Q: A phenylalanine on one strand of the target, with binder side chains clustered around it, marks this site. The target is a GRAM domain-containing protein from Brassicaceae, possibly a single domain of it: MMKFSPSLSDAARARLAQGCKILVEGAPYRVFQREFGLLSEEKLLDSFVCYISTTSGPVTGVLYISNKRITFCSDYAIRNPSAGVPAYYKVGMELEKIRSTNSSSNVLKPSERYVHVVMQDGFEFWFMGFVSYIDAFNCLNKAR

The starting design is a 67-residue minibinder: MRLEDLRDRAVEIARDLTGDKKFKAHVERISENRYLVKLERRKNGKSSVLELEFDEDGNFIFMYPAQ

Computed backbone of the complex, before any changes:
């Protein structure tokens, strides 16, 4: 039985636990400010350890929710086999440019613990493997 | 740094993050220390653009949908 994703491995779970340790150690606001900067009147609401789905599998990191945007920064640099140059995966999704955020109200079923962001222009991003899914769900509703 | 290398890196990152395979790429130098790669996807008659920023050394900074 898969726990959060068909491809979620023991290594991915260890990386999620490492991300949770970073949040407990009080770094999230500083990381958000460093990696993405603050927009005018922007305030970080909360941050959540999860993974982003890619064609190469799950990539663990931290999802940041502010009053202006949802952003994601991976825990480590990703080396694509054909490129050979590692890169931290960083994605910015301005709330004003989001068409919908879809998340399940069935917070107890692991296969339904996802956040699906659809942009106005049709790009989509999937976040899963949340350590604190209920808090992320509530934070998304508050940020709207 | 060769501009085709930035384009190729941007396409690979975008393919991995979005699952879309075909992009029309345009590379711009937006400042002394920054390159911007715009990746256009056409789907269902609609054009959508991803923007990826790179530093002067060709390191990826971040990606965002532009529209």
């Amino acid at each position: 039985m898969m726990k959060f994703s068909p491809s979620l491995s023991d290594a991915a779970r260890a990386r999620l636990a490492q991300g949770c340790k970073i949040l407990v150690e009080g770094a999230p606001y500083r990381v958000f400010q460093r990696e993405f900067g603050l927009l005018s009147e922007e305030k970080l609401l909360d941050s959540f350890v999860c993974y982003i789905s890619t064609t190469s599998g799950p990539v663990t990191g931290v999802l940041y929710i502010s009053n202006k945007r949802i952003t994601f920064c991976s825990d480590y640099a990703i080396r694509n086999p054909s490129a050979g140059v590692p890169a931290y995966y960083k994605v910015g999704m301005e709330l004003e440019k989001i068409r919908s955020t879809n998340s399940s109200s069935n917070v107890l079923k692991p296969s339904e613990r996802y956040v699906h962001v659809v942009m106005q222009d049709g790009f989509e991003f999937w976040f899963m493997g949340f350590v604190s899914y209920i808090d992320a769900f509530n934070c998304l509703n508050k940020a709207r | 740094m060769r501009l085709e290398d930035l384009r190729d890196r941007a396409v690979e990152i975008a393919r991995d993050l979005t699952g879309d395979k075909k992009f029309k790429a345009h590379v711009e130098r937006i400042s002394e220390n920054r390159y911007l790669v715009k990746l256009e996807r056409r789907k269902n008659g609609k054009s959508s653009v991803l923007e990826l920023e790179f530093d002067e050394d060709g390191n990826f900074i971040f990606m965002y949908p532009a529209q």

What kind of evidence is there?

A: Every structure and binding effect here is a model's prediction, and none is an experimental measurement. Each round edits the binder and compares the result with the running best.

Q: The first round changes arginine 15 to valine, lysine 46 to methionine and serine 48 to phenylalanine. Arg15 grazes the target's Thr55, and Lys46 has no lasting contact. Ser48 hydrogen-bonds to the backbone of the target's Asp121 and rests against Phe123. What's the predicted binding outcome?

A: A large reduction, with no reliable pose. Phenylalanine cannot make serine's side-chain hydrogen bond, which may contribute, but the edits cannot be judged separately.

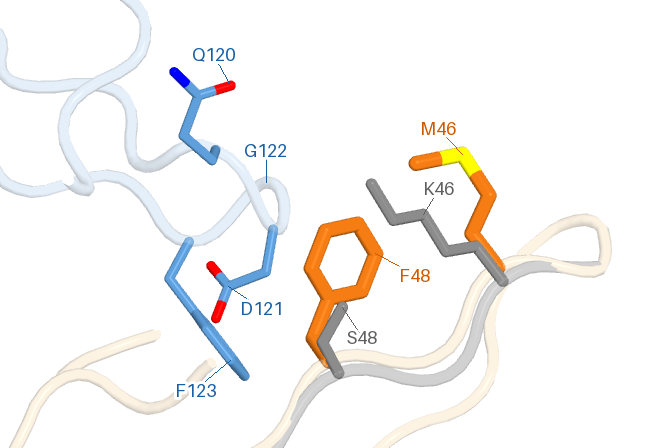
Phe48 and Met46 overlaid on the earlier pose near the target's Asp121 and Phe123, with old side chains gray, new ones orange and target residues blue. The close-ups each come from a single predicted structure, whose polar contacts are dashed; the discussion ignores those that don't recur across predictions.

Q: Arg9, on the binder's first helix, lies against the target's Val85. What is the expected affinity change for arginine 9 to phenylalanine?

A: A large decrease, and the binder's placement becomes uncertain. A rigid ring may fit poorly beside this target loop, where arginine can flex.

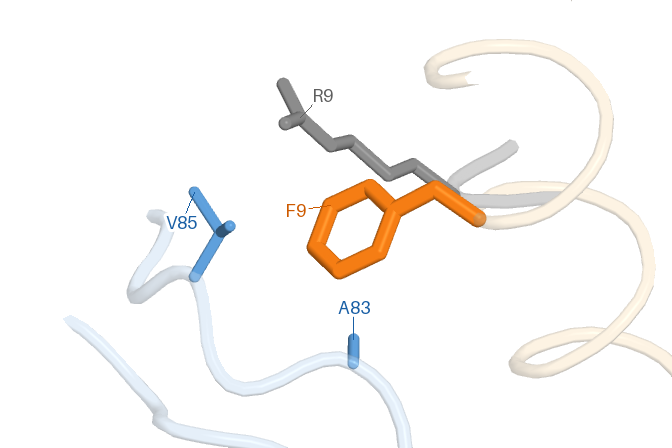
Phe9 overlaid on the earlier pose beside the target's Ala83 and Val85.

Q: Take valine 49 to leucine, leucine 50 to tryptophan and alanine 66 to glutamate. Val49 brushes the target's Asp121 and Phe123, Leu50 presses on Phe123, and Ala66's backbone hydrogen-bonds to the target's Lys97. Characterise the predicted effect on binding.

A: Strongly unfavourable, with no dependable pose. Tryptophan could crowd the target's Phe123, though any of these edits might be responsible.

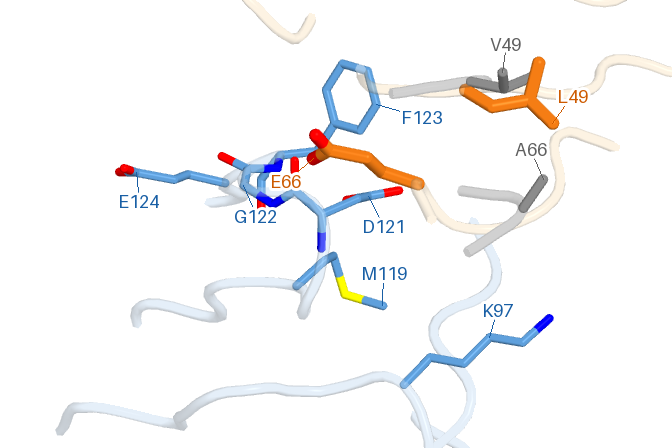
Glu66 and Leu49 overlaid on the earlier pose near the target's Lys97, Asp121 and Phe123.

Q: Back at Ser48, which bonds to the target's Asp121 backbone, what's the modelled outcome of serine 48 to asparagine?

A: A large reduction. Asn48 still touches the target's Asp121 and Phe123, but the hydrogen bond disappears. Elsewhere, the binder's Ile13 meets the target's Tyr89, while Arg9 leaves Val85. Serine's short hydroxyl probably reaches the backbone at an angle that larger side chains cannot match.

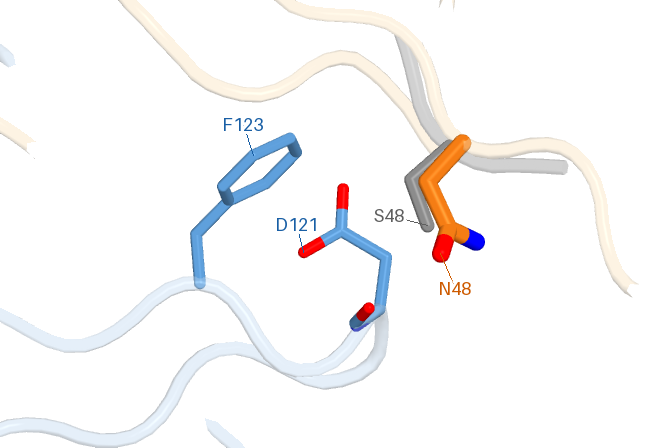
Asn48 beside the target's Asp121 and Phe123.

Q: Now arginine 9 to leucine, leucine 17 to phenylalanine and phenylalanine 23 to leucine. Arg9 touches the target's Val85, Leu17 nestles against its Tyr89 and Val91, and Phe23 skims its Phe123. What affinity change is expected?

A: A large decrease, without a trustworthy pose. The edits all supply hydrophobic side chains, so shape may be the problem, but none is isolated.

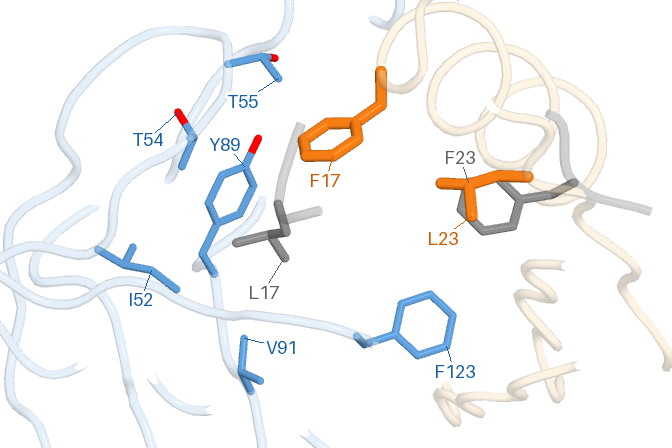
Phe17 and Leu23 overlaid on the earlier pose near the target's Tyr89, Val91 and Phe123.

Q: Ala66, in the binder's tail, holds the target's Lys97 through its backbone. Characterise the computed effect of alanine 66 to isoleucine.

A: Very unfavourable, and no convincing pose emerges. Isoleucine has the same backbone atoms, so the old contact doesn't explain this. A larger side chain might disturb how the tail lies.

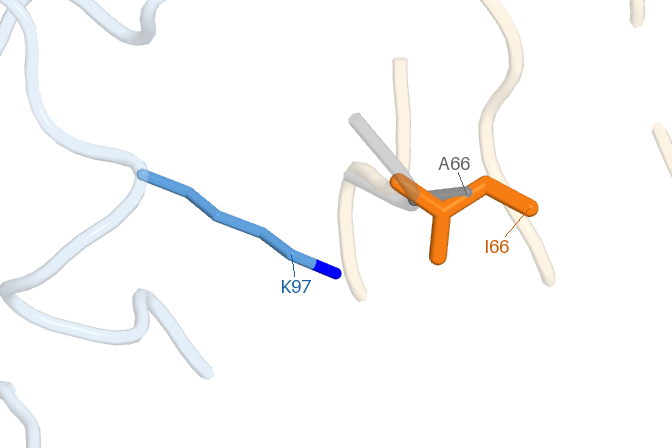
Ile66 with the target's Lys97.

Q: Asp16, on the first helix, hydrogen-bonds to the target's Thr54, Thr55, Ser56 and Tyr89, including the backbone of Thr55 and Ser56. What's the predicted outcome of aspartate 16 to serine?

A: A large reduction, leaving the pose unresolved. A carboxylate can accept hydrogen bonds from several hydroxyls and backbone amides at once. Serine is shorter and uncharged, and probably cannot sustain that network.

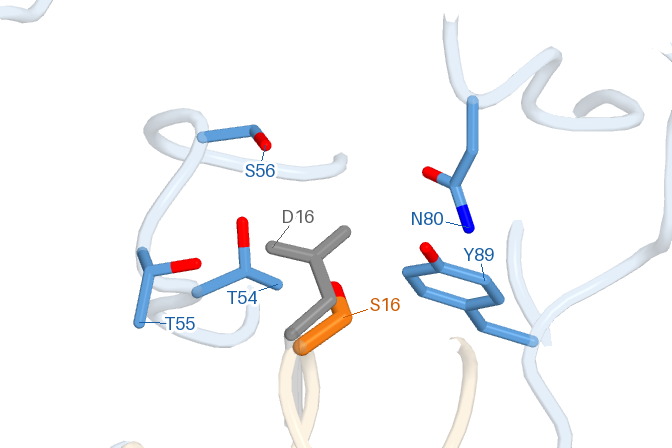
Ser16 overlaid on the earlier pose near the target's Thr54, Thr55, Ser56 and Tyr89.

Q: Consider aspartate 20 to asparagine, arginine 41 to glutamine and alanine 66 to lysine. Asp20 grazes the target's Phe123. Arg41 lies against that ring and bonds to the target's Asp121 backbone, while Ala66 bonds to its Lys97. What is the expected affinity change?

A: A large decrease. Asn20 and Lys66 keep the old contacts, and Ile13 meets the target's Tyr89. However, Gln41 scarcely reaches the target's Phe123, and both it and Ser48 lose their bonds to Asp121. Arginine's reach may support this patch, though the other edits could also matter.

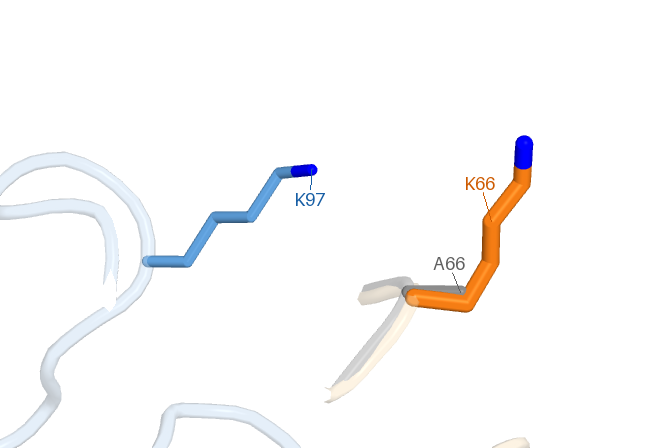
Lys66 with the target's Lys97.

Q: The binder's terminal Gln67 rests on the target's Asp121. Characterise the predicted effect of glutamine 67 to tryptophan.

A: Strongly unfavourable. Trp67 leaves the target's Asp121 for Lys97, while the binder's Arg9 and Ile13 pick up the target's Ala83 and Tyr89, respectively. The large ring may not fit the original spot, and the added contacts apparently don't compensate.

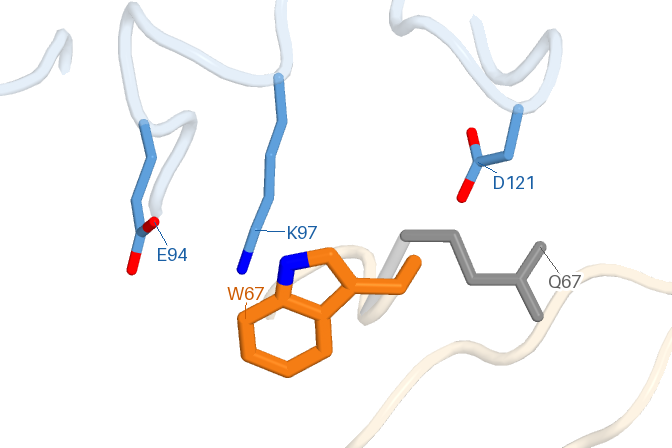
Trp67 near the target's Glu94, Lys97 and Asp121.

Q: Glu12, on the first helix, hydrogen-bonds to the target's Ser82. What's the modelled binding outcome of glutamate 12 to alanine?

A: An improvement, and this becomes the running best. Ala12 tucks against the target's Ser82 and Ala83, and its backbone bonds to Asn80. Ile13 also meets the target's Tyr89, though it does so in poorer variants too. A compact, uncharged side chain probably lets the target loop settle against the helix.

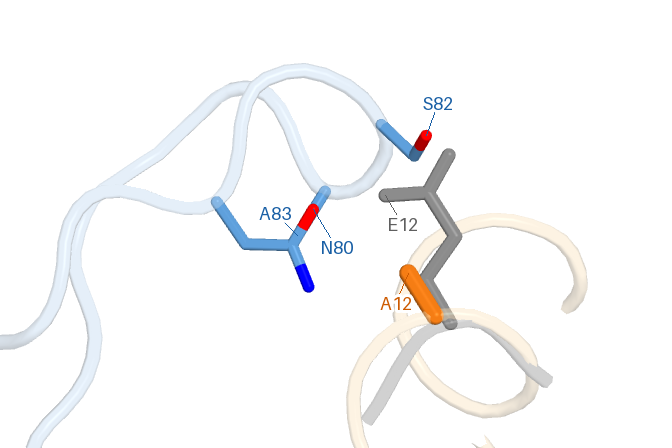
Ala12 beside the target's Asn80, Ser82 and Ala83.

Q: With Ala12 carried forward, take Phe62, on the binder's fourth strand, which leans on the target's Lys90. What affinity change is expected for phenylalanine 62 to leucine?

A: An increase, so Leu62 joins the running best. It keeps the target's Lys90 and adds Phe36 and Val91. A smaller, branched side chain seems to fit this hydrophobic patch better than a flat ring.

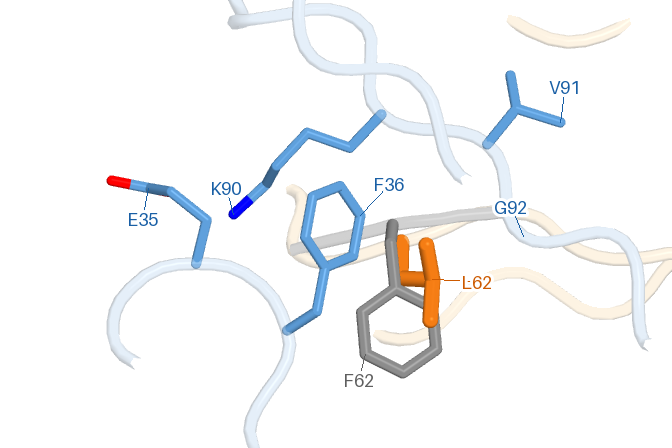
Leu62 near the target's Phe36, Lys90 and Val91.

Q: Next come methionine 1 to proline, arginine 9 to serine and isoleucine 61 to leucine. Met1 has no lasting contact. Arg9 now touches the target's Ala83 and Val85 and bonds to the Val85 backbone. Ile61's backbone bonds to the target's Lys90. Characterise the computed effect.

A: Favourable, and all three edits enter the running best. Pro1 has no stable contact either, Ser9 only brushes the target's Ala83, and Leu61 only brushes its Lys90. The binder's Phe60 gains contact with that lysine. These mostly lighter contacts don't explain the gain, and no single edit can take credit.

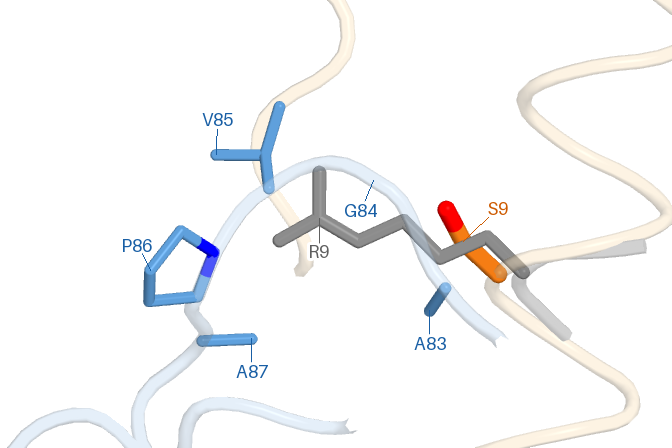
Ser9 beside the target loop from Ala83 to Ala87.

Q: Asp16 still bonds to the target's Thr54, Thr55, Ser56 and Tyr89. What's the predicted outcome of aspartate 16 to tryptophan?

A: A large reduction. Trp16 keeps bonds to the target's Thr54, Ser56 and the Thr55 backbone, and lies against Val59, Ile78 and Tyr89. The binder's Phe23 gains the target's Phe123. But the bond to Tyr89 goes, and Ala12 loses the target's Asn80, Ser82 and Ala83. The ring probably pushes that loop away while replacing the carboxylate's network only partly.

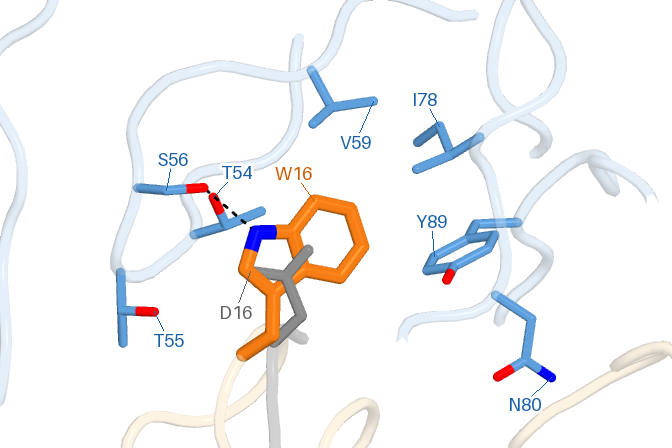
Trp16 among the target's Thr54, Thr55, Ser56, Val59, Ile78 and Tyr89.

Q: Ala12 touches the target's Ser82 and Ala83 and bonds to its Asn80. What is the expected affinity change for alanine 12 to valine?

A: None to speak of, so Ala12 stays. Val12 rests against the same target residues without the backbone bond. A little extra packing may offset that loss.

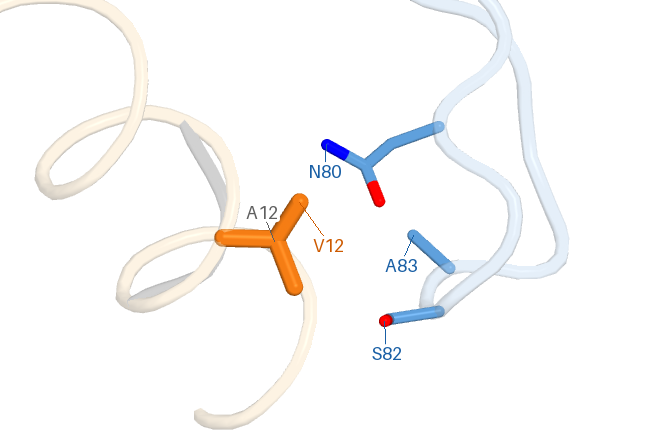
Val12 beside the target's Asn80, Ser82 and Ala83.

Q: Now aspartate 16 to isoleucine, leucine 50 to isoleucine and methionine 63 to leucine. Asp16 has its network around the target's Thr55, and Leu50 touches its Phe123. Met63 pairs backbone to backbone with the target's Lys90 and Gly92 and covers Val91 and Phe125. Characterise the predicted effect.

A: Very unfavourable, with no credible pose. Losing the carboxylate is a likely cause, given the other replacements of Asp16, though the accompanying edits may contribute.

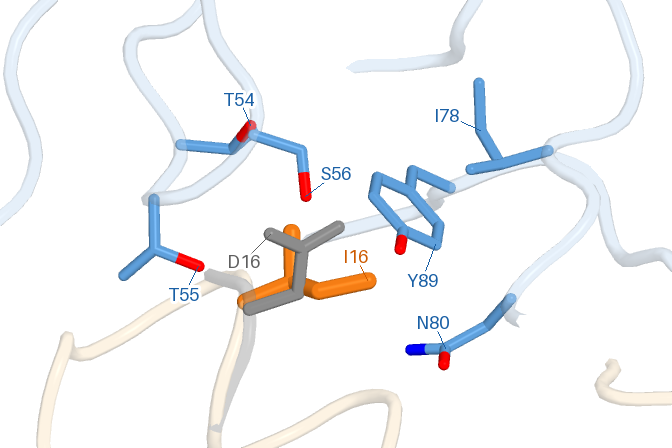
Ile16 overlaid on the earlier pose near the target's Thr54, Thr55, Ser56 and Tyr89.

Q: Gln67 still rests on the target's Asp121. What's the modelled outcome of glutamine 67 to isoleucine?

A: No meaningful shift, so Gln67 stays. Ile67 keeps that contact, and the binder's Phe23 gains the target's Phe123. Since tryptophan fares poorly here, size may matter more than polarity.

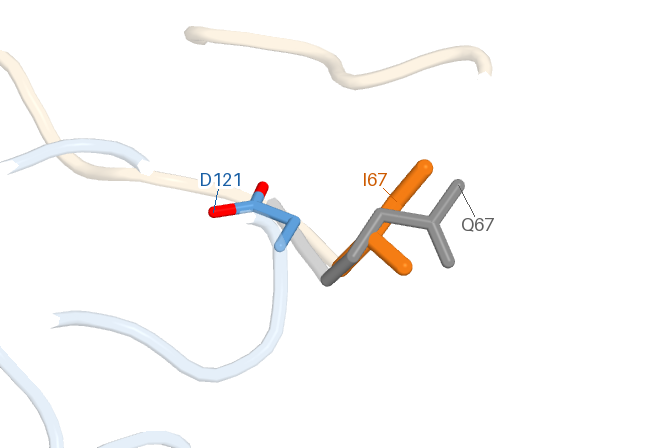
Ile67 beside the target's Asp121.

Q: Which design is best overall?

A: The one carrying Pro1, Ser9, Ala12, Leu61 and Leu62. It is predicted to bind far better than the start, with a confidently modelled interface: PRLEDLRDSAVAIARDLTGDKKFKAHVERISENRYLVKLERRKNGKSSVLELEFDEDGNFLLMYPAQ

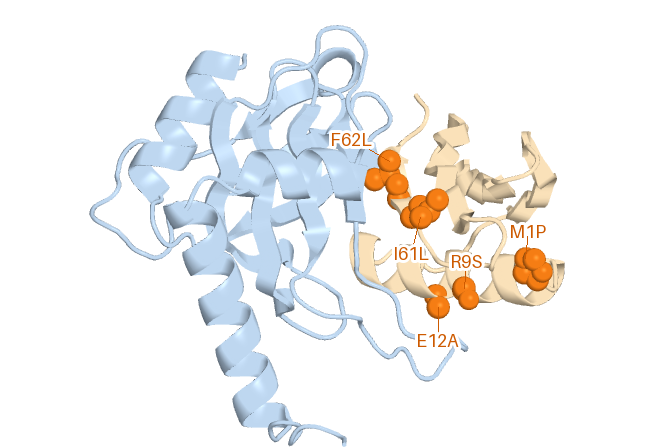
The final complex, with the target pale blue, the binder pale orange and the side chains that differ from the start as orange spheres.

Q: What does this target want from a binder?

A: The predictions favour aspartate at binder position 16, bonding to the target's Thr54, Thr55, Ser56 and Tyr89. They favour a small nonpolar residue, alanine or valine, at 12 against the target's Asn80, Ser82 and Ala83, and leucine at 62 against its Phe36, Lys90 and Val91. Serine at 48, and probably arginine at 41, hold the target's Asp121 backbone beside Phe123.

The best model also keeps hydrophobic packing from the binder's Ile13, Leu17, Leu50, Phe60, Met63 and Pro65, spread across the target's Tyr89, Val91, Phe123 and Phe125. Met63 adds backbone pairing along the target's strand. These residues are never edited alone, so their individual preferences remain open.

The predictions argue against replacing the binder's Asp16, enlarging Ser48 or Ala66, and putting phenylalanine at 9 or tryptophan at 67. Overall, they favour compact side chains that fit closely and leave the polar anchors in place.